Biochemist: Our target is a Mor transcription activator family protein from Methyloversatilis, possibly just one domain of it.

Its sequence is: MKLPDRYPELLAVLVVDIQERLLQPGSPLVGIDQDEVCRAAFLLAERTRTVLGGLRPGMLRKVPASELASAEPETYGRLGRAIDDVFRPWVDSEFARQALAWQVFESIRTVFRGGFRIPCGRSLHGERDDEMFAAFKGDYKAVAAEFGMSDERARQIINARIAAERSARQSTLFE

The starting design, a 65-residue minibinder, is: MSDQARRIVRVLRDAYAFYRAWDPDAPIPSDAEIRAEVSRYLESMGLPGLDPDEIAREMIEYIRR

The predicted pose of the binder on its target:
Amino acid sequence: MKLPDRYPELLAVLVVDIQERLLQPGSPLVGIDQDEVCRAAFLLAERTRTVLGGLRPGMLRKVPASELASAEPETYGRLGRAIDDVFRPWVDSEFARQALAWQVFESIRTVFRGGFRIPCGRSLHGERDDEMFAAFKGDYKAVAAEFGMSDERARQIINARIAAERSARQSTLFE
Amino acid sequence: MSDQARRIVRVLRDAYAFYRAWDPDAPIPSDAEIRAEVSRYLESMGLPGLDPDEIAREMIEYIRR
């Protein structure tokens, strides 16, 4: 599988580390097509960026799982659910899905060790920006009014998404 | 208990604690359900030679604490 051009270096390391954990011998995914598992690892890295963008999960490397959840339930609870949803089609065992989700989280804390910040791209507003792009009918003022921002900001967001869509169509990521 | 079994118990305990955080309203499993899930886990992981009852007792103790 090929990552997008100029993919952030630590996220690329995360994709590889997740792939290795999911493909190791004795994994509950051993019977699944390796290309599908590799695509899932990329999806999990992207969900990590969406949920944890701007945070330093490695600062919490030694914190027990139960204390993480209590301190930041909206963040780490969302992450846990997002990870579990990826595995539901392949893994019926709840304990196995829970163990896989924990392994993915441990990968995140390991790769972003020492206070490295997860890249904080458009993921902080990704859901809003997706809705704006879907609502866009060629009228920047209409979208700006609907989403409560300046015409200039709406133009920035829409034009950035158009450029990203062009790049995504040129990618060989999911051949 | 073997070192491998200890590692499995640690993984399952941590994973369960993480799960409770994102689904705190989920029913607490019965002892029988815990035993069944441990057996399913070991089967899915292909881990011969581990005693599922030993691991299940450790999980039951953790979940019931």
């Amino acid at each position: 599988m090929k990552l997008p051009d100029r993919y952030p270096e630590l996220l690329a390391v995360l994709v590889v580390d997740i792939q290795e954990r999911l493909l190791q011998p004795g994994s509950p995914l051993v019977g699944i097509d390796q290309d599908e598992v590799c695509r899932a690892a990329f999806l999990l890295a992207e969900r990590t960026r969406t949920v944890l963008g701007g945070l330093r999960p490695g600062m919490l490397r030694k914190v027990p799982a139960s204390e993480l959840a209590s301190a930041e339930p909206e963040t780490y609870g969302r992450l846990g659910r997002a990870i579990d949803d990826v595995f539901r089609p392949w893994v019926d065992s709840e304990f196995a899905r829970q163990a896989l989700a924990w392994q993915v989280f441990e990968s995140i804390r390991t790769v972003f060790r020492g206070g490295f910040r997860i890249p904080c791209g458009r993921s902080l507003h990704g859901e809003r920006d997706d809705e704006m792009f879907a609502a866009f009918k060629g009228d920047y003022k209409a979208v700006a009014a609907e989403f409560g921002m300046s015409d200039e900001r709406a133009r920035q967001i829409i034009n950035a998404r158009i450029a990203a869509e062009r790049s995504a169509r040129q990618s060989t990521l999911f051949e | 208990m073997s070192d491998q079994a200890r590692r499995i118990v640690r993984v399952l305990r941590d994973a369960y604690a993480f799960y409770r955080a994102w689904d705190p309203d989920a029913p607490i499993p019965s002892d029988a359900e815990i035993r069944a899930e441990v057996s399913r886990y070991l089967e899915s992981m292909g881990l011969p030679g581990l005693d599922p009852d030993e691991i299940a007792r450790e999980m039951i103790e953790y979940i019931r604490r």

Where does it sit?

Structural biologist: On a mostly helical surface. Binder helix 1 lies along target residues including Gly80, Gln98, Trp102 and Phe105, while helix 2 covers the target's Ser93 to Ala96 and its loop from Gly26 to Pro28. All structures and outcomes here are computed, so experiments might show something different.

Biochemist: What does Glu37Pro do?

Structural biologist: It comes out far behind the starting design, our baseline, in the prediction. In helix 2, Glu37 hydrogen bonds to the target's Ser93 and the backbone of its Glu94 and Phe95. The variant has no reliable placement, plausibly because proline cannot make those bonds and also strains the helix.

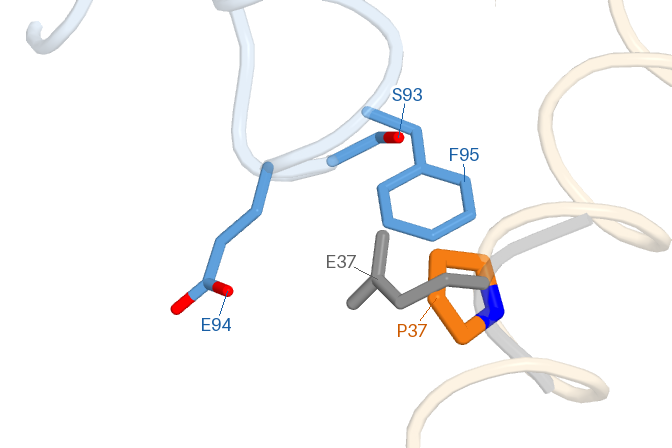
Glu37Pro laid onto the baseline pose, with the old side chain gray, the new one orange, and target Ser93, Glu94 and Phe95 blue. Here and below, any dashes link polar atoms that lie close in one sampled model; the description keeps to bonds found in a majority of the models.

Biochemist: And Trp22Lys?

Structural biologist: That also falls far behind. Trp22, in helix 1, rests against target Gly77, Gly80, Arg81, Asp84 and Ala101. Glycines leave a shallow patch on a helix that suits a broad ring. Lysine probably covers it poorly, though its position is too uncertain to tell.

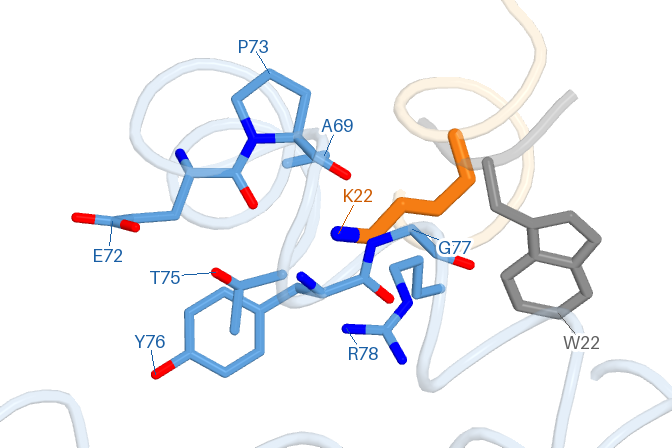
Trp22Lys overlaid on the baseline pose, near target Pro73, Tyr76 and Gly77.

Biochemist: How about Glu37Tyr?

Structural biologist: The prediction puts it far behind, without a dependable pose. Tyrosine fits a helix better than proline, so the likely problem is replacing a compact carboxylate with a bulky ring beside target Ser93 and the neighboring backbone.

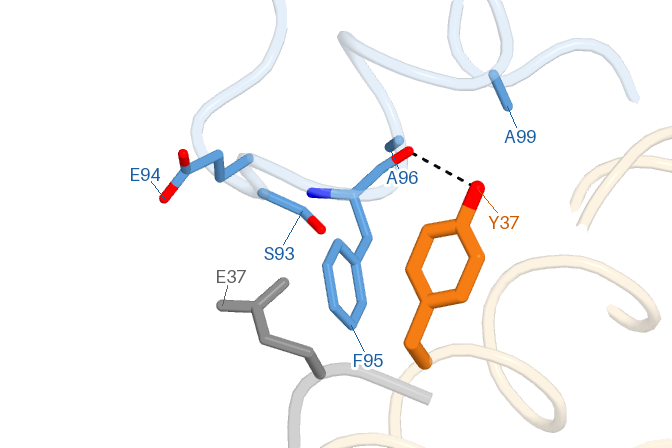
Glu37Tyr with target Ser93, Glu94, Phe95 and Ala96.

Biochemist: What happens with Ile34Phe?

Structural biologist: It trails by a wide margin. Ile34, in helix 2, surrounds target Phe95 together with binder Leu12, Val38 and Met59. No convincing complex emerges for the variant. Phenylalanine is still hydrophobic, but it may take up room that the target's ring needs.

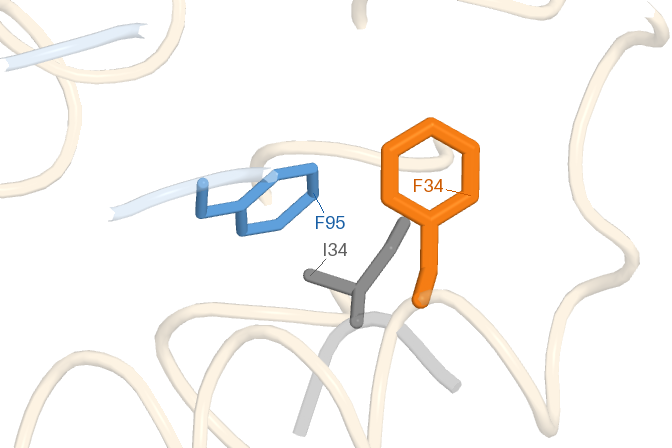
Ile34Phe beside target Phe95.

Biochemist: And Tyr19His?

Structural biologist: It comes out ahead in the prediction and becomes the baseline. Both rings lie against target Gln98 from helix 1, so the contacts don't explain the gain. A smaller, more polar ring may simply suit the glutamine's amide.

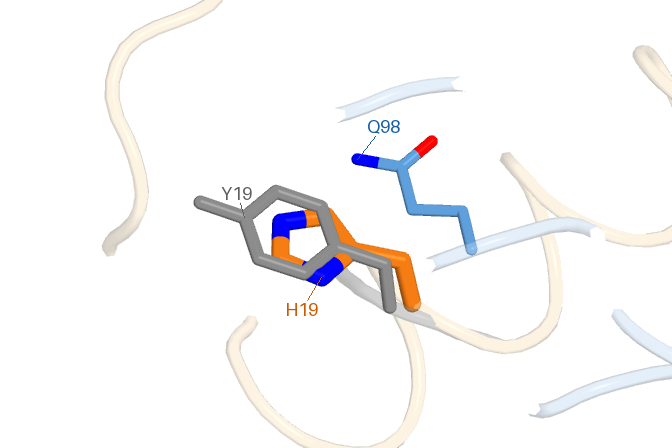
Tyr19His beside target Gln98.

Biochemist: What about Ala15Glu + Ala17Glu?

Structural biologist: The pair lands far behind, with no trustworthy placement. In helix 1, Ala15 fits against target Gln98, Ala99 and Trp102, and Ala17 against target Ala65 and Ser66. Glutamates could force bulk and unpaired charge into close quarters, but either mutation might be responsible.

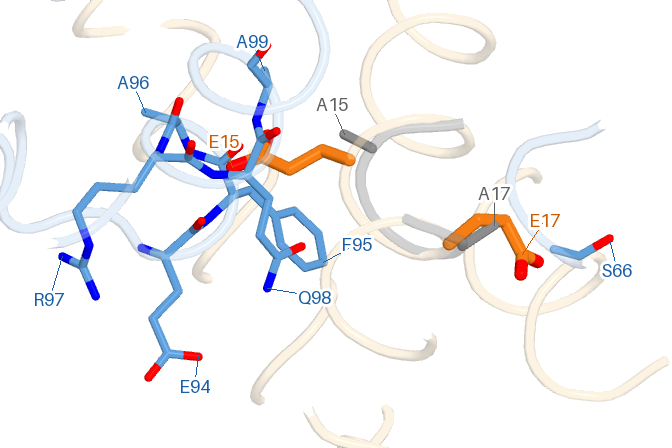
Ala15Glu + Ala17Glu laid onto the baseline pose, with target Ser66, Gln98 and Ala99.

Biochemist: How does Ala15Val + Val38Ala fare?

Structural biologist: It finishes far behind, and its pose is unresolved. Branched valine may crowd target Gln98, Ala99 and Trp102, while alanine at binder position 38 may leave target Phe95 less well covered. The two effects cannot be separated here.

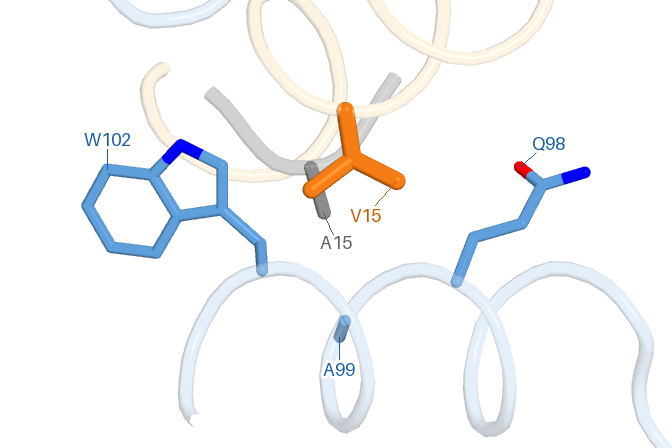
Ala15Val with target Gln98, Ala99 and Trp102.

Biochemist: And Arg40Tyr + Met45Tyr?

Structural biologist: This variant comes out behind in the prediction. In helix 2, Tyr40 keeps arginine's contact with target Ser93 and adds Ala96. Tyr45 lies on the target's Gly26 to Pro28 loop, as methionine does, and gains a backbone-to-backbone hydrogen bond with Gly26. Binder Glu37 also settles against target Ser93. These contacts don't account for the loss, and show that touching more need not help.

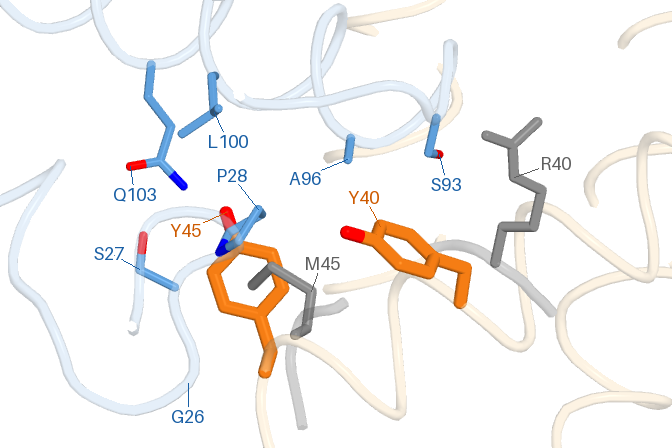
Arg40Tyr + Met45Tyr with target Gly26, Ser27, Pro28, Ser93 and Ala96.

Biochemist: What does Tyr16Thr + Phe18Leu do?

Structural biologist: It drops far behind. In helix 1, Tyr16 only grazes target Gln98, whereas Phe18 nestles among target Leu68, Ala101, Trp102 and Phe105. Leucine might fill that space less well, and threonine tends to weaken helices. With both changed and no credible pose, the cause stays open.

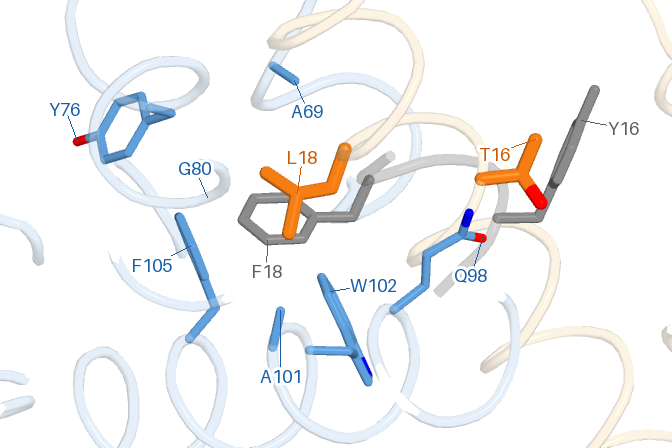
Tyr16Thr + Phe18Leu with target Gln98, Ala101, Trp102 and Phe105.

Biochemist: How about Glu37Lys?

Structural biologist: The prediction places it behind. Lys37 forms a salt bridge with target Glu94 and still touches Phe95, but the hydrogen bonds to the target's Ser93 and backbone disappear. Binder Ile34 also loses contact with target Phe95. Glutamate can accept hydrogen bonds from backbone NH groups exposed at the start of a helix, which lysine's side chain cannot, and that appears to matter more than pairing charges.

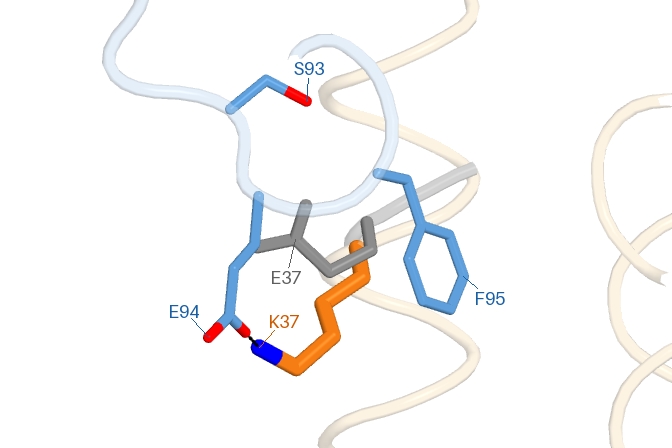
Glu37Lys with target Ser93, Glu94 and Phe95.

Biochemist: What happens with Ala15Gly?

Structural biologist: It moves ahead, joining Tyr19His in the baseline. Glycine only brushes target Gln98, Ala99 and Trp102, where alanine presses against them. However, binder Val11 now reaches target Ala99 and Gln103, and binder Asp14 hydrogen bonds to target Trp102. Losing the methyl group may let helix 1 settle closer, outweighing glycine's usual cost to a helix.

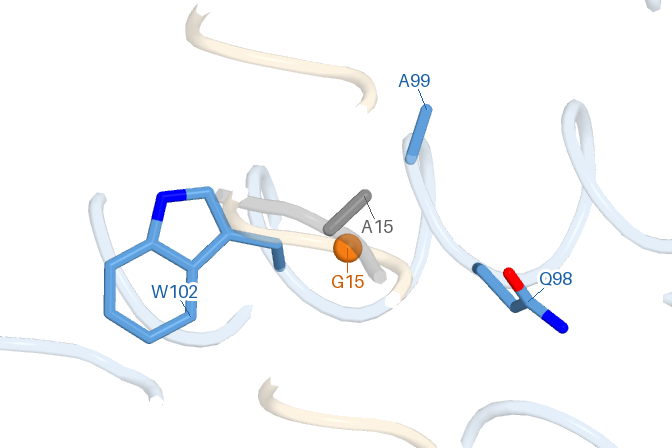
Ala15Gly with target Gln98, Ala99 and Trp102.

Biochemist: And Phe18Pro + Tyr41His?

Structural biologist: That comes out far behind, and the binder cannot be placed with confidence. In the baseline, Phe18 contacts target Leu68, Tyr76, Gly80, Ala101, Trp102 and Phe105, while Tyr41 in helix 2 covers target Ala96 and Ala99. Proline may distort helix 1, and histidine offers the alanines less nonpolar surface. Either could contribute.

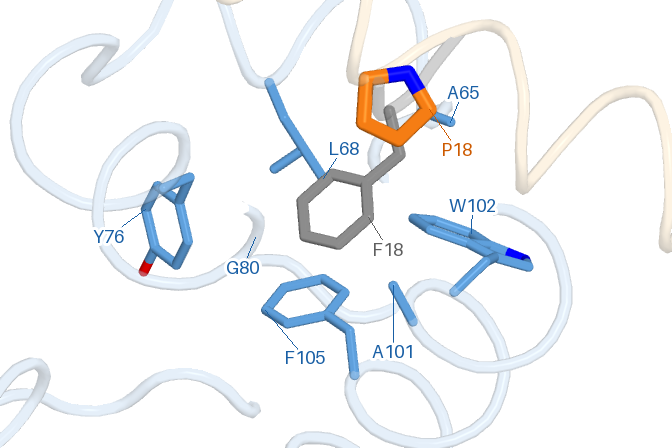
Phe18Pro overlaid on the baseline pose, with target Leu68, Tyr76, Trp102 and Phe105.

Biochemist: What about Tyr41Phe?

Structural biologist: It is about level in the prediction, so the baseline keeps tyrosine. The ring stays on target Ala96 and trades Ala99 for Phe95. Binder Val11 loses target Gln103, and binder Met45 loses target Gly26. The hydroxyl seems dispensable on this nonpolar patch.

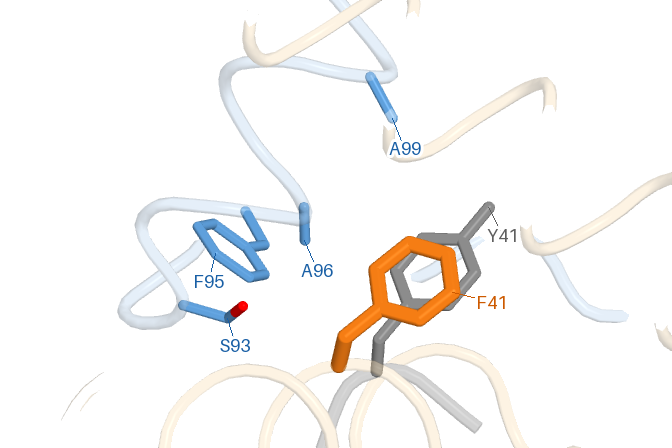
Tyr41Phe with target Phe95, Ala96 and Ala99.

Biochemist: How does Phe18Asn fare?

Structural biologist: It ends up far behind. Asn18 touches target Ala65, Trp102 and Phe105 but gives up Leu68, Tyr76, Gly80 and Ala101. The contacts that binder Val11 and Asp14 gain with Ala15Gly vanish too. This short, neutral amide apparently sacrifices the ring's packing with little in return.

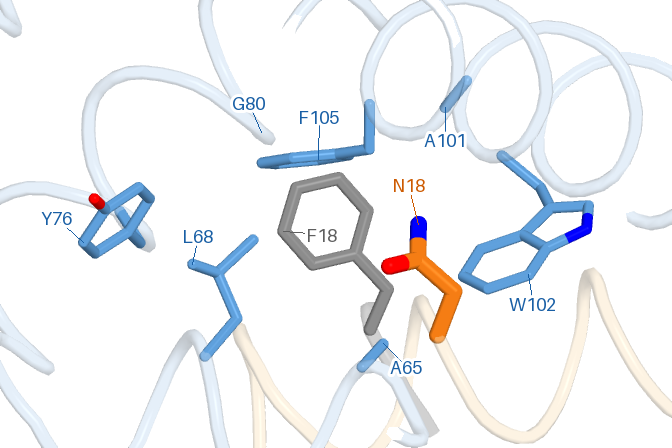
Phe18Asn with target Ala65, Tyr76, Trp102 and Phe105.

Biochemist: And Tyr16His?

Structural biologist: The result is roughly a tie, and the baseline stands. Tyr16 skims target Phe95 and Gln98, and histidine skims only Gln98. Such a peripheral position probably accommodates either ring.

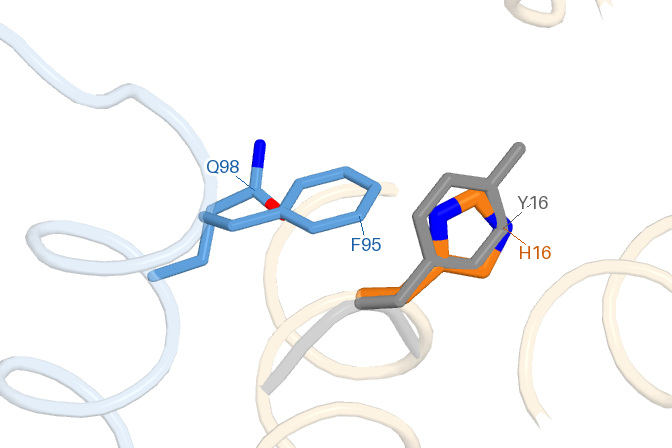
Tyr16His with target Phe95 and Gln98.

Biochemist: What does Ile34Leu + Glu37Phe do?

Structural biologist: It falls far behind in the prediction, with no settled pose. Phenylalanine cannot reproduce glutamate's hydrogen bonds to the target's Ser93 and backbone, and leucine may fit target Phe95 differently. The other variants at binder position 37 make the lost bonds a plausible cause, but leucine's share is unknown.

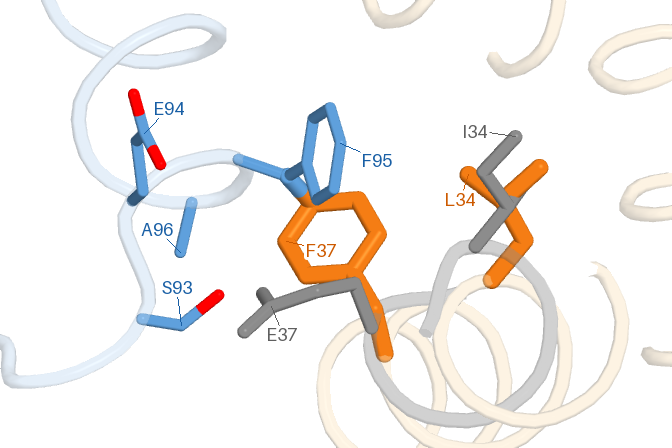
Ile34Leu + Glu37Phe with target Ser93, Glu94 and Phe95.

Biochemist: How about Trp22Glu?

Structural biologist: It lags far behind, and its placement is uncertain. Glutamate removes the broad ring from target Gly77 and Gly80, and might also bring negative charge unfavorably near target Asp84.

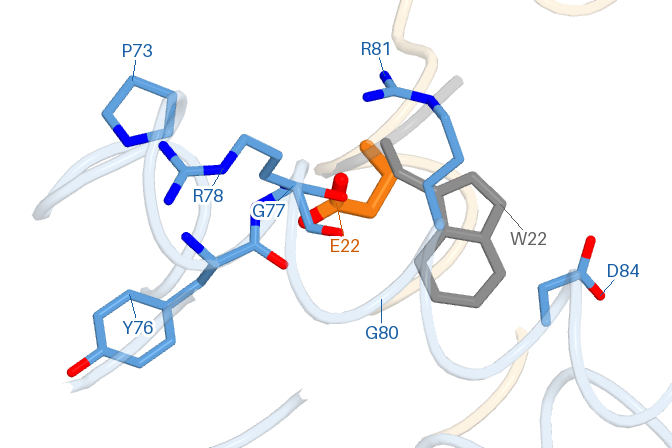
Trp22Glu laid onto the baseline pose, with target Gly77, Gly80, Arg81 and Asp84.

Biochemist: And Trp22Arg?

Structural biologist: This one comes out behind. Arg22 still lies on target Gly77 and Gly80, but loses the contacts with Arg81, Asp84 and Ala101, including the backbone hydrogen bond to Arg81. Binder Phe18 also loses target Gly80. Arginine's flat guanidinium group may partly imitate the ring, which would explain why it suffers less than lysine or glutamate.

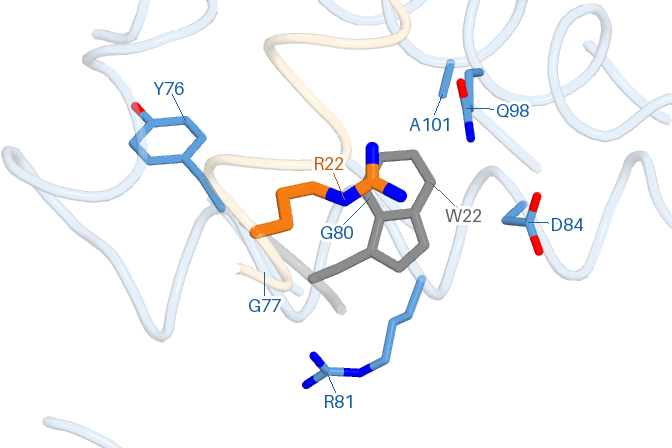
Trp22Arg with target Gly77, Gly80, Arg81, Asp84 and Ala101.

Biochemist: What happens with Asp14Met + Phe18Glu?

Structural biologist: The pair comes out ahead in the prediction and is carried forward. Met14 rests on target Trp102 without aspartate's hydrogen bond or its contact with Ala65. Glu18 packs less widely than phenylalanine but keeps target Trp102 and Phe105, hydrogen bonds to Tyr76 and forms a salt bridge with Arg109, despite the target's nearby Glu106.

Binder Ala21 and Trp22 gain contact with target Tyr76, and Trp22 with target Phe105, while binder Val11 and Ala17 lose contacts. Unlike asparagine, glutamate may have the reach and charge to repay the lost packing, though neither mutation can be credited alone.

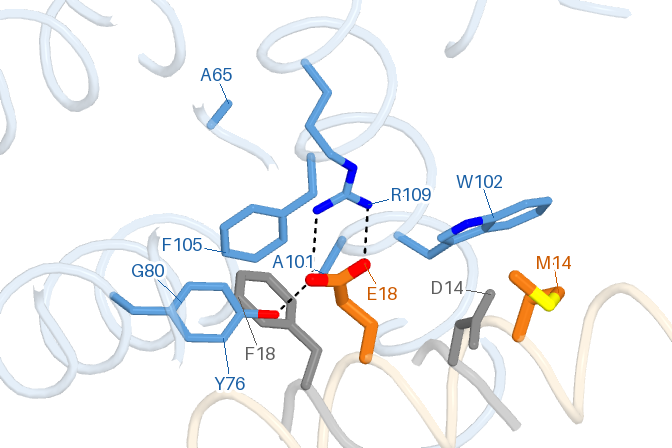
Asp14Met + Phe18Glu with target Tyr76, Trp102, Phe105 and Arg109.

Biochemist: Which design is best overall?

Structural biologist: The one carrying Asp14Met + Ala15Gly + Phe18Glu + Tyr19His. It comes out far ahead of the start in the prediction, with a confidently modelled interface.

Its sequence is: MSDQARRIVRVLRMGYAEHRAWDPDAPIPSDAEIRAEVSRYLESMGLPGLDPDEIAREMIEYIRR

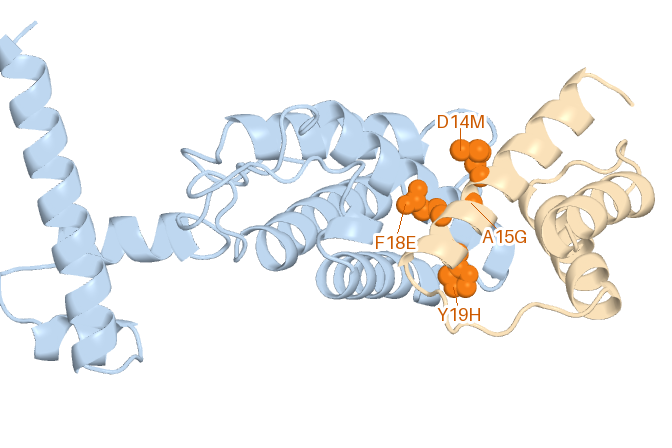
The final complex, with the target pale blue, the binder pale orange, and side chains that differ from the start as orange spheres.

Biochemist: So what does this target want from a binder?

Structural biologist: The predictions favor a broad aromatic at binder position 22, with tryptophan covering target Gly77 and Gly80, and glutamate at binder position 37, hydrogen bonding to the target's Ser93 and adjacent backbone. They also favor enclosing target Phe95 in aliphatic side chains, supplied by binder Leu12, Ile34, Val38 and Met59. Either tyrosine or phenylalanine serves at binder position 41.

Along binder helix 1, they prefer glycine at 15 and histidine at 19, which hydrogen bonds to target Gln98 in the final model. Binder position 18 can use phenylalanine for packing, but glutamate reaching target Tyr76 and Arg109 does better when accompanied by binder Met14 on target Trp102.

The changes they disfavor are charged replacements for binder Trp22, loss of the carboxylate at 37, an aromatic ring at 34 and a short neutral amide at 18. Bulk at 15 and proline within the helices also look risky, although most of that evidence comes from paired mutations.